Changing a nanobody against NADPH-dependent FMN reductase

The target is NADPH-dependent FMN reductase from Bacillales: MTDILLISGSPSAFSRSDIVLSYIGMLLEESGRSFDIVSVRDFPAEVLAQGLFQHQSISEFSKKVAEAEKIVIASPVYKASYTGVLKALLDLLPQEAFLDKPLLPVAVGGTVFHLLSIEYSFKPLFSSLGCTSILKGVYAVDSQIHKVDGITDSALAERISGEVNKLLSV

The starting nanobody, numbered sequentially along its chain: DVQLVESGGGLVQPGGSLRLSCAASESIKNILLLAWYRQGPGEQRELVAVINSKGTTEYADSVKGRFTISRDNAKNMVYLLMSNLRPEDTAVYYCNRQVNGPWGQGTQVTVSS

All structures and shifts in binding described here are computed predictions, not measurements.

Q: The binder's Leu32 rests against target Asp18, Leu21, Ser22 and Ile37, while its Arg97 touches Met26 and forms a salt bridge with Glu29. With methionine in place of both, is binding predicted to be more or less avid?

A: Less avid, so the starting design stays. No reliable pose emerges. Losing the charge pair or leucine's branched shape could each be responsible.

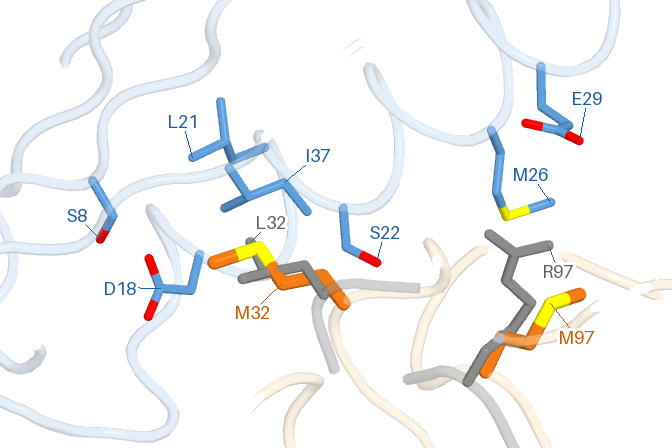
Methionines in place of Leu32 and Arg97 near target Leu21, Met26, Glu29 and Ile37, with old side chains gray, new ones orange and target residues blue. Each close-up shows one of several predicted models, with close polar atoms joined by dashes; the text goes by what most predictions agree on, which may be fewer bonds.

Q: Binder Val50 and Glu58 touch target Phe14, Glu58 also hydrogen-bonds to Ser12 and the Ala13 backbone, and binder Ser53 grazes Ile37. Does phenylalanine in place of Val50 and Ser53, with methionine in place of Glu58, give tighter or looser predicted binding?

A: Looser, and the candidate is dropped. Its placement is uncertain, so crowding near target Phe14 and lost hydrogen bonds are only possible explanations.

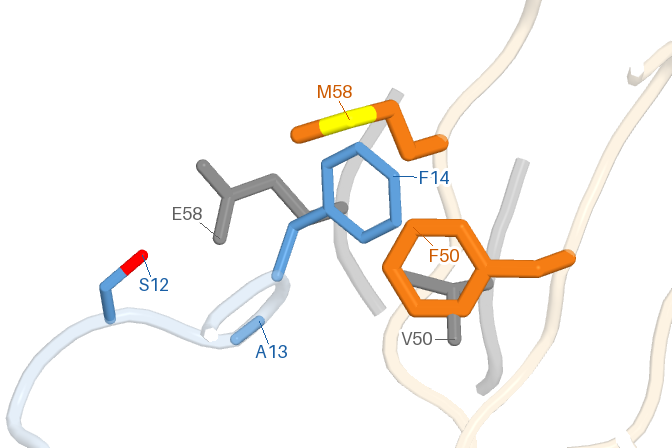
Methionine in place of Glu58 and phenylalanine in place of Val50, beside target Ser12, Ala13 and Phe14.

Q: Binder Ser53 only brushes target Ile37, and Gly55 has no lasting contact. Should tyrosine in place of Ser53 and aspartate in place of Gly55 make binding worse?

A: No, it should improve, and both changes carry forward. Tyr53 lies against target Ile37 and hydrogen-bonds to Asp42 and the Ser39 backbone, while binder Asn100 gains contact with Ile151. Asp55 finds no steady partner, so tyrosine's reach is a plausible explanation, though neither change is tested alone.

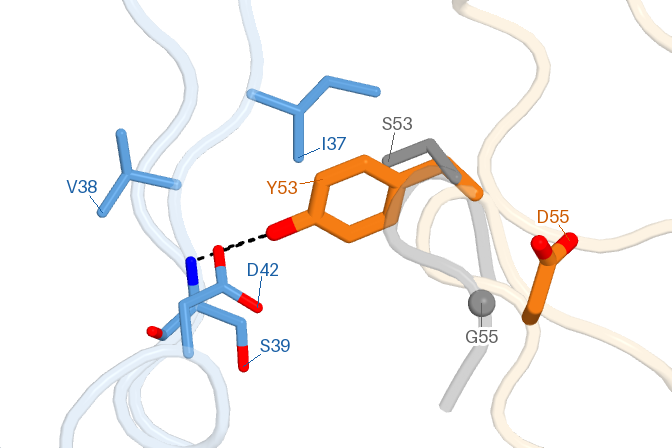
Tyrosine in place of Ser53 and aspartate in place of Gly55, with target Ile37, Ser39 and Asp42.

Q: Binder Thr57 skims target Phe14. With glutamine in its place, is modelled binding more or less avid than for the best design so far?

A: Apparently neither, and threonine stays. Glutamine also just skims the ring, suggesting that extra length adds little at this edge of the interface.

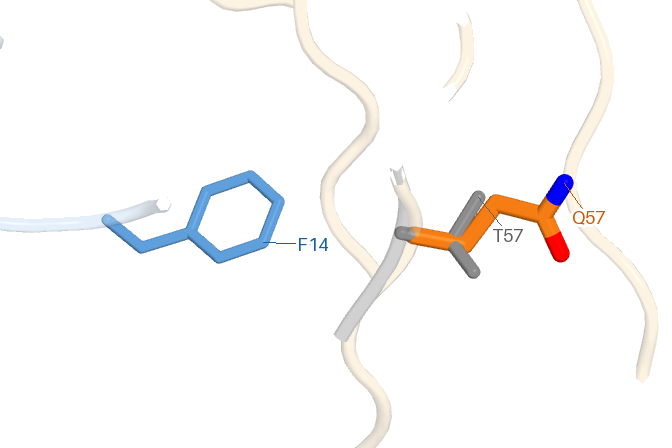
Glutamine in place of Thr57, near target Phe14.

Q: Binder Asn30 sits against target Phe35 and hydrogen-bonds to its backbone. Is a candidate with arginine in place of Asn30 predicted to be tighter or looser?

A: Looser, so asparagine stays. Arginine keeps the Phe35 contact but loses the hydrogen bond, which probably matters in this pose. A new salt bridge from binder Arg45 to target Asp149 does not compensate.

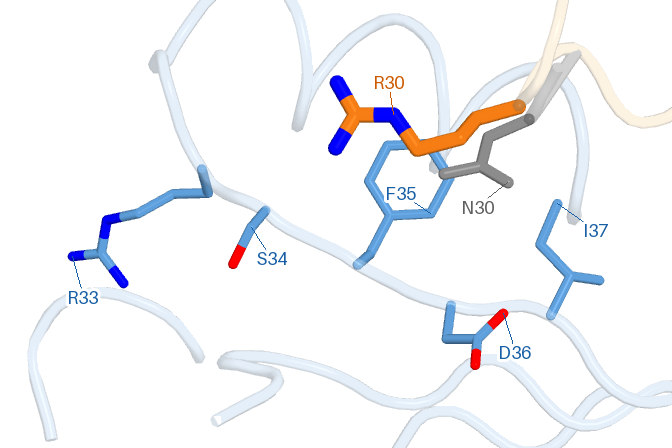
Arginine in place of Asn30, beside target Phe35 and its neighbours.

Q: Binder Leu33 contacts target Asp18 and Ile19, and binder Lys54 leans on Asp42. Should we expect worse binding with serine in place of Leu33 and arginine in place of Lys54?

A: Yes, and neither is kept. Arg54 still meets Asp42, but Ser33 scarcely reaches target Ser22, and binder Gln98 loses its contacts with Ile19 and Lys147. Serine may be too small to cover this helix, although arginine could share the blame.

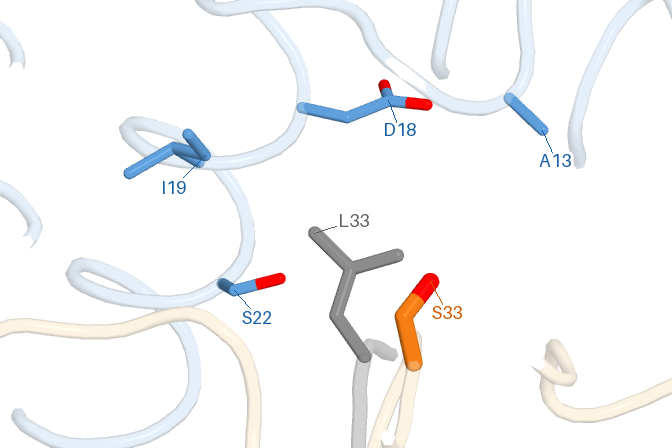
Serine in place of Leu33, near target Asp18, Ile19 and Ser22.

Q: Binder Asn30 and Asn100 touch target Phe35 and Ile151 respectively and hydrogen-bond to their backbones; binder Tyr53 touches Ile37 and bonds to Ser39 and Asp42. With phenylalanine in place of Asn30 and Tyr53, and aspartate in place of Asn100, is predicted binding more or less avid?

A: Far less avid, and the candidate is dropped. Phe53 still rests on Ile37, but Phe30 and Asp100 make only glancing contacts. All those hydrogen bonds vanish without new packing to replace them, which likely explains the fall.

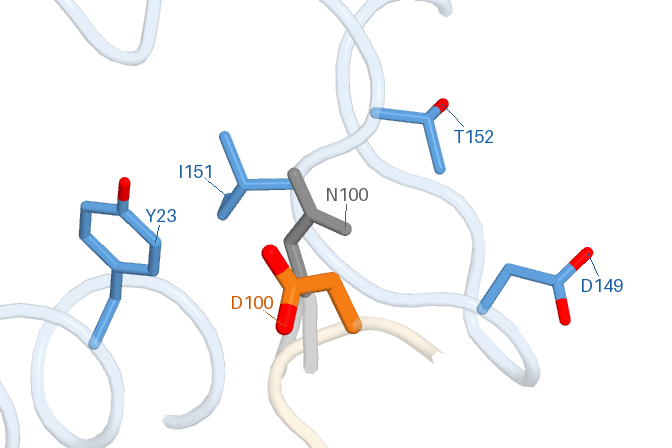
Aspartate in place of Asn100, near target Tyr23, Asp149 and Ile151.

Q: Binder Asn30 and Tyr53 hold those same contacts, and Leu33 meets target Asp18 and Ile19. Is modelled binding tighter or looser with tyrosine in place of Asn30, phenylalanine in place of Leu33 and methionine in place of Tyr53?

A: Tighter, and this becomes the best design so far. The pose shifts: Phe33 spans target Asp18, Ser22 and Ile37, Met53 meets Phe35, and Tyr30 grazes it. Binder Leu32 trades Asp18 and Ser22 for Leu6 and Phe35, binder Leu47 gains Phe14, and binder Lys54 leaves Asp42. Better matching of nonpolar surfaces may outweigh the lost hydrogen bonds, but no single change can take credit.

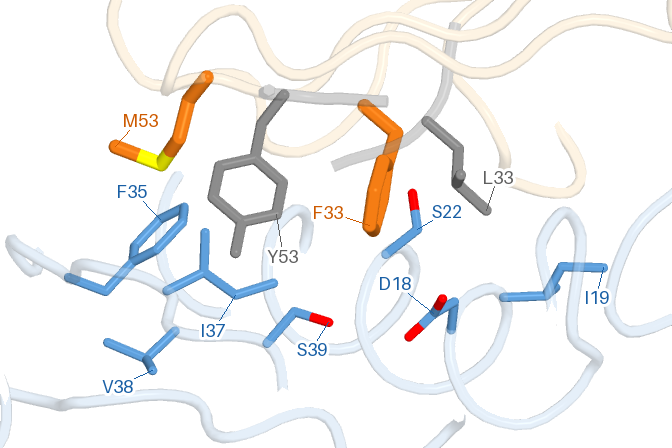
Phenylalanine in place of Leu33 and methionine in place of Tyr53, with target Asp18, Ser22, Phe35 and Ile37.

Q: Binder Lys54 now pairs with target Asp36, close to the like-charged Lys64. Binder Glu58 touches Ala13 and Phe14 and pairs with Arg41. Should arginine in place of Lys54 and lysine in place of Glu58 make binding worse?

A: Yes, far worse by prediction, so both are discarded. Arg54 switches to target Asp42 and the Ile37 backbone, still near Lys64. Lys58 keeps only Phe14. Reversing a charge that complemented target Arg41 is a likely cost, though it is not isolated.

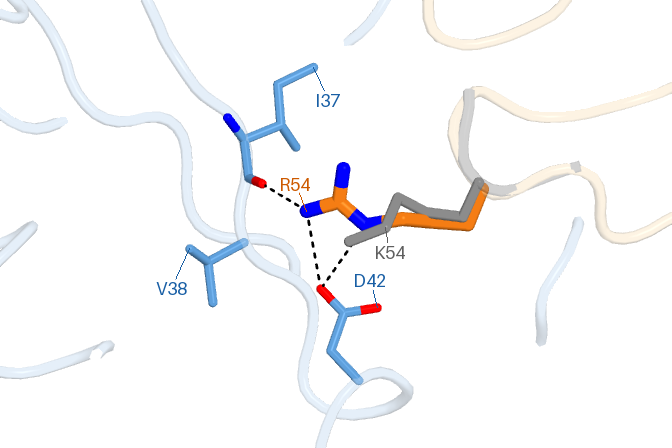
Arginine in place of Lys54 near target Ile37 and Asp42, with the old binder laid onto the new pose.

Q: Binder Leu32 nestles among target Leu6, Leu21, Phe35 and Ile37, while Phe33 covers target Asp18, Ser22 and Ile37. Is predicted binding tighter or looser with isoleucine in place of Leu32 and glycine in place of Phe33?

A: Looser, and neither is kept. Ile32 retains Phe35 and Ile37 but exchanges Leu6 and Leu21 for Ser22 and Gly25, and Gly33 hardly reaches Ser22. Removing the ring and moving the branch point probably leave this patch less well filled.

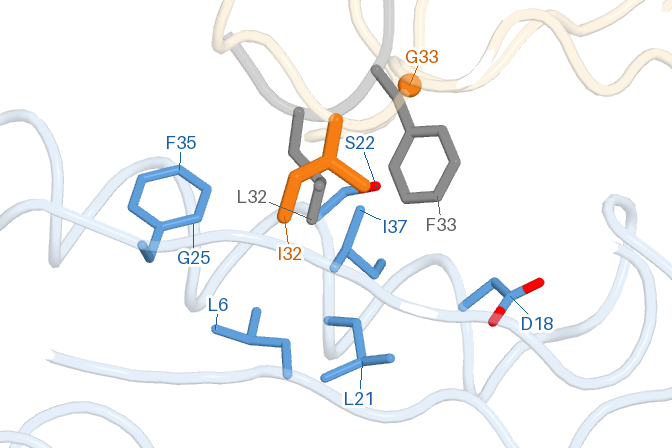
Isoleucine in place of Leu32 and glycine in place of Phe33, with target Leu6, Leu21, Ser22, Phe35 and Ile37.

Q: Binder Phe33 covers that same patch, and Val50 touches target Phe14. With glutamate in place of Phe33 and aspartate in place of Val50, is computed binding more or less avid?

A: Much less avid, it seems, and the candidate is dropped. Glu33 keeps only target Ser22, while Asp50 remains against Phe14. Glutamate may be repelled by target Asp18, and pressing aspartate against a nonpolar ring probably strips away water without repayment.

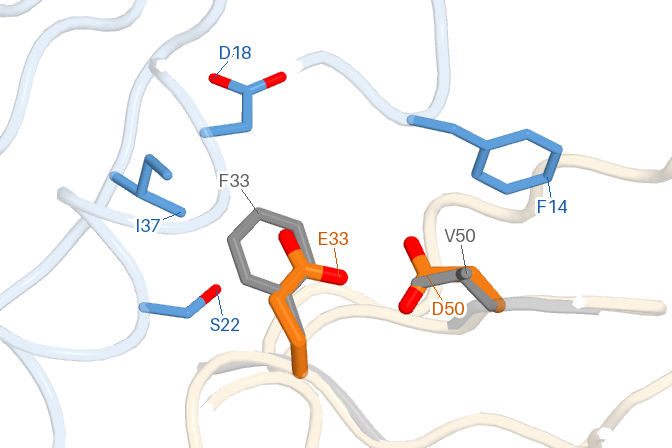
Glutamate in place of Phe33 and aspartate in place of Val50, with target Phe14, Asp18 and Ser22.

Q: Binder Leu32 occupies the nonpolar patch around target Leu21, Asn52 brushes target Ile37, and Gln98 touches target Ile19 and bonds through its backbone to Ser22. Should arginine in place of Leu32, valine in place of Asn52 and asparagine in place of Gln98 weaken binding?

A: Yes, it is predicted to be far weaker, and none is kept. There is no trustworthy pose to explain why, although a charged arginine would seem ill suited to leucine's oily surroundings.

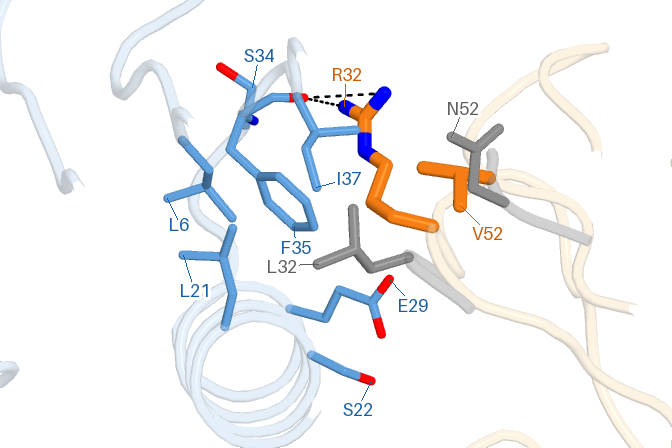
Arginine in place of Leu32 and valine in place of Asn52, with target Leu6, Leu21, Phe35 and Ile37.

Q: Binder Phe33 meets target Asp18, Ser22 and Ile37, and binder Arg97 holds Met26 and Glu29. With lysine in place of Phe33 and tyrosine in place of Arg97, is predicted binding more or less avid?

A: Apparently neither, so the best design so far stands. The pose is different: Lys33 engages target Ile37 and forms a salt bridge with Asp42, while Tyr97 lies on Ala13 and Phe14. New contacts seem to offset the old, which says little about either change in the previous pose.

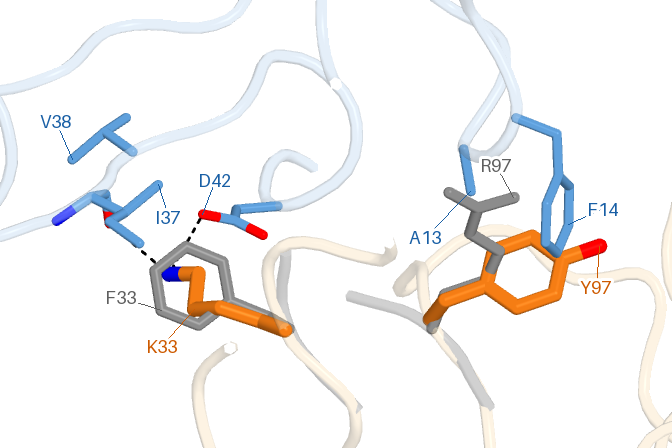
Lysine in place of Phe33 and tyrosine in place of Arg97 near target Phe14, Ile37 and Asp42, with the old binder laid onto the new pose.

Q: Binder Phe33 reaches from target Asp18 to Ile37, and binder Lys54 pairs with Asp36. Does leucine in place of Phe33, with arginine in place of Lys54, give tighter or looser modelled binding?

A: Looser, and both are discarded. Leu33 touches target Asp18 and Ile19, and Arg54 turns to Asp42 and the Ile37 backbone. Binder Leu32 and Met53 both leave target Phe35, and Leu32 also loses Leu6, suggesting that the changes together disturb the nonpolar cluster.

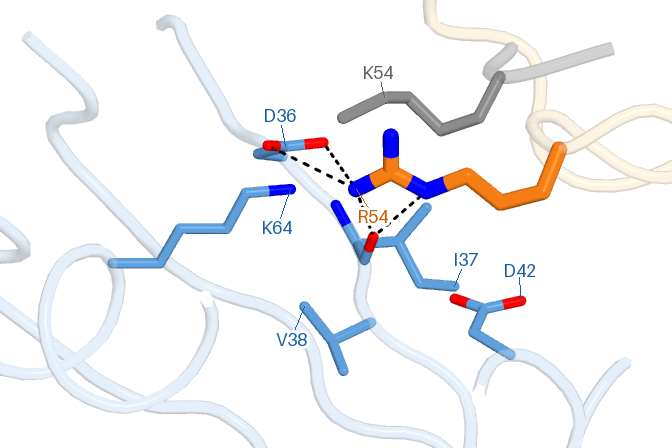
Arginine in place of Lys54, with target Asp36, Ile37, Asp42 and Lys64.

Q: Should histidine in place of Phe33, the binder's ring against target Asp18, Ser22 and Ile37, make binding worse?

A: No, better binding is expected, and histidine carries forward. It touches Asp18 and hydrogen-bonds to Ser22, so a polar ring may suit these polar neighbours. Binder Thr56 gains a hydrogen bond to target Asp42 and binder Ala60 meets Phe14, although Leu32 loses target Leu6 and Gln98 loses its bond to target Ser22.

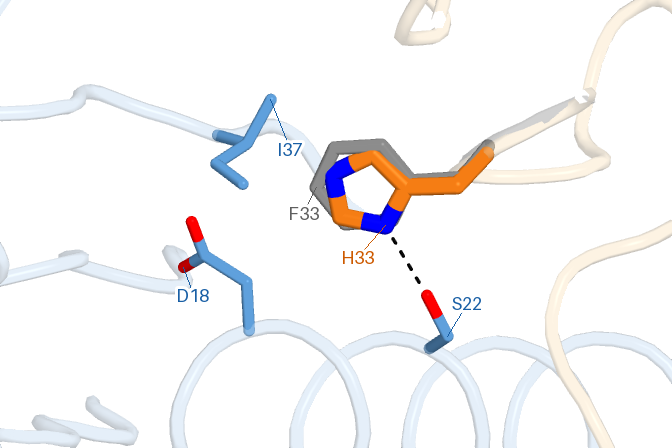
Histidine in place of Phe33, with target Asp18, Ser22 and Ile37.

Q: Binder His33 engages target Asp18 and Ser22, and binder Thr56 bonds to Asp42. With phenylalanine in place of His33 and alanine in place of Thr56, is predicted binding more or less avid?

A: More avid, it seems, and both are kept. Phe33 regains target Ile37, Leu32 regains target Leu6, and Gln98 again bonds to target Ser22. Only Ala56 separates this candidate from the earlier Phe33 design that histidine beat, so alanine appears to help alongside phenylalanine. It merely grazes Asp42, and the contacts do not explain its benefit.

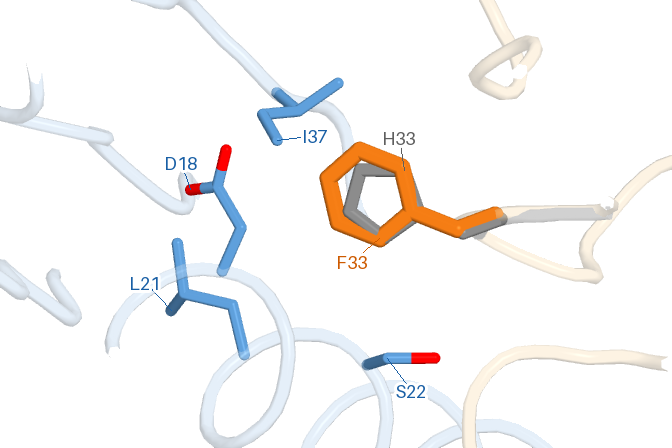
Phenylalanine in place of His33, with target Asp18, Leu21, Ser22 and Ile37.

That candidate is the best overall and is predicted to bind far better than the start. It carries the new residues Tyr30, Phe33, Met53, Asp55 and Ala56: DVQLVESGGGLVQPGGSLRLSCAASESIKYILFLAWYRQGPGEQRELVAVINMKDATEYADSVKGRFTISRDNAKNMVYLLMSNLRPEDTAVYYCNRQVNGPWGQGTQVTVSS

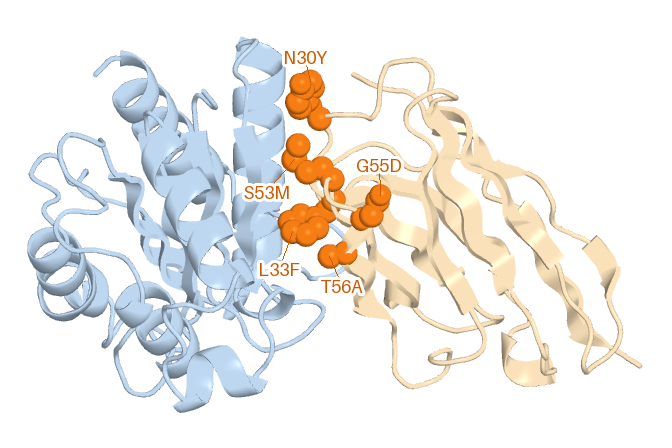
The whole final complex, with the target pale blue, the binder pale orange and side chains that differ from the start as orange spheres.

The predictions favor a nonpolar centre, with binder Leu32 against target Leu6, Leu21, Phe35 and Ile37, and binder Tyr30 and Met53 joining it on Phe35. At binder position 33 they favor a ring, phenylalanine or histidine, over target Asp18 and Ser22. Around this centre, binder Leu47, Val50 and Ala60 cover target Phe14, Val99 meets the target helix at Tyr23, and Tyr37, Arg45 and Trp103 surround target Val148, though most of these positions are untested. Binder Lys54, Glu58 and Arg97 supply opposite charges for target Asp36, Arg41 and Glu29.

The predictions disfavor binders with tiny or acidic residues at 33, charge at 32 or 50, arginine at 30 or 54, or lysine at 58. Apart from arginine at 30, these warnings rest on combined changes. Giving up hydrogen bonds appears affordable when better packing comes with it, and tends to be costly otherwise.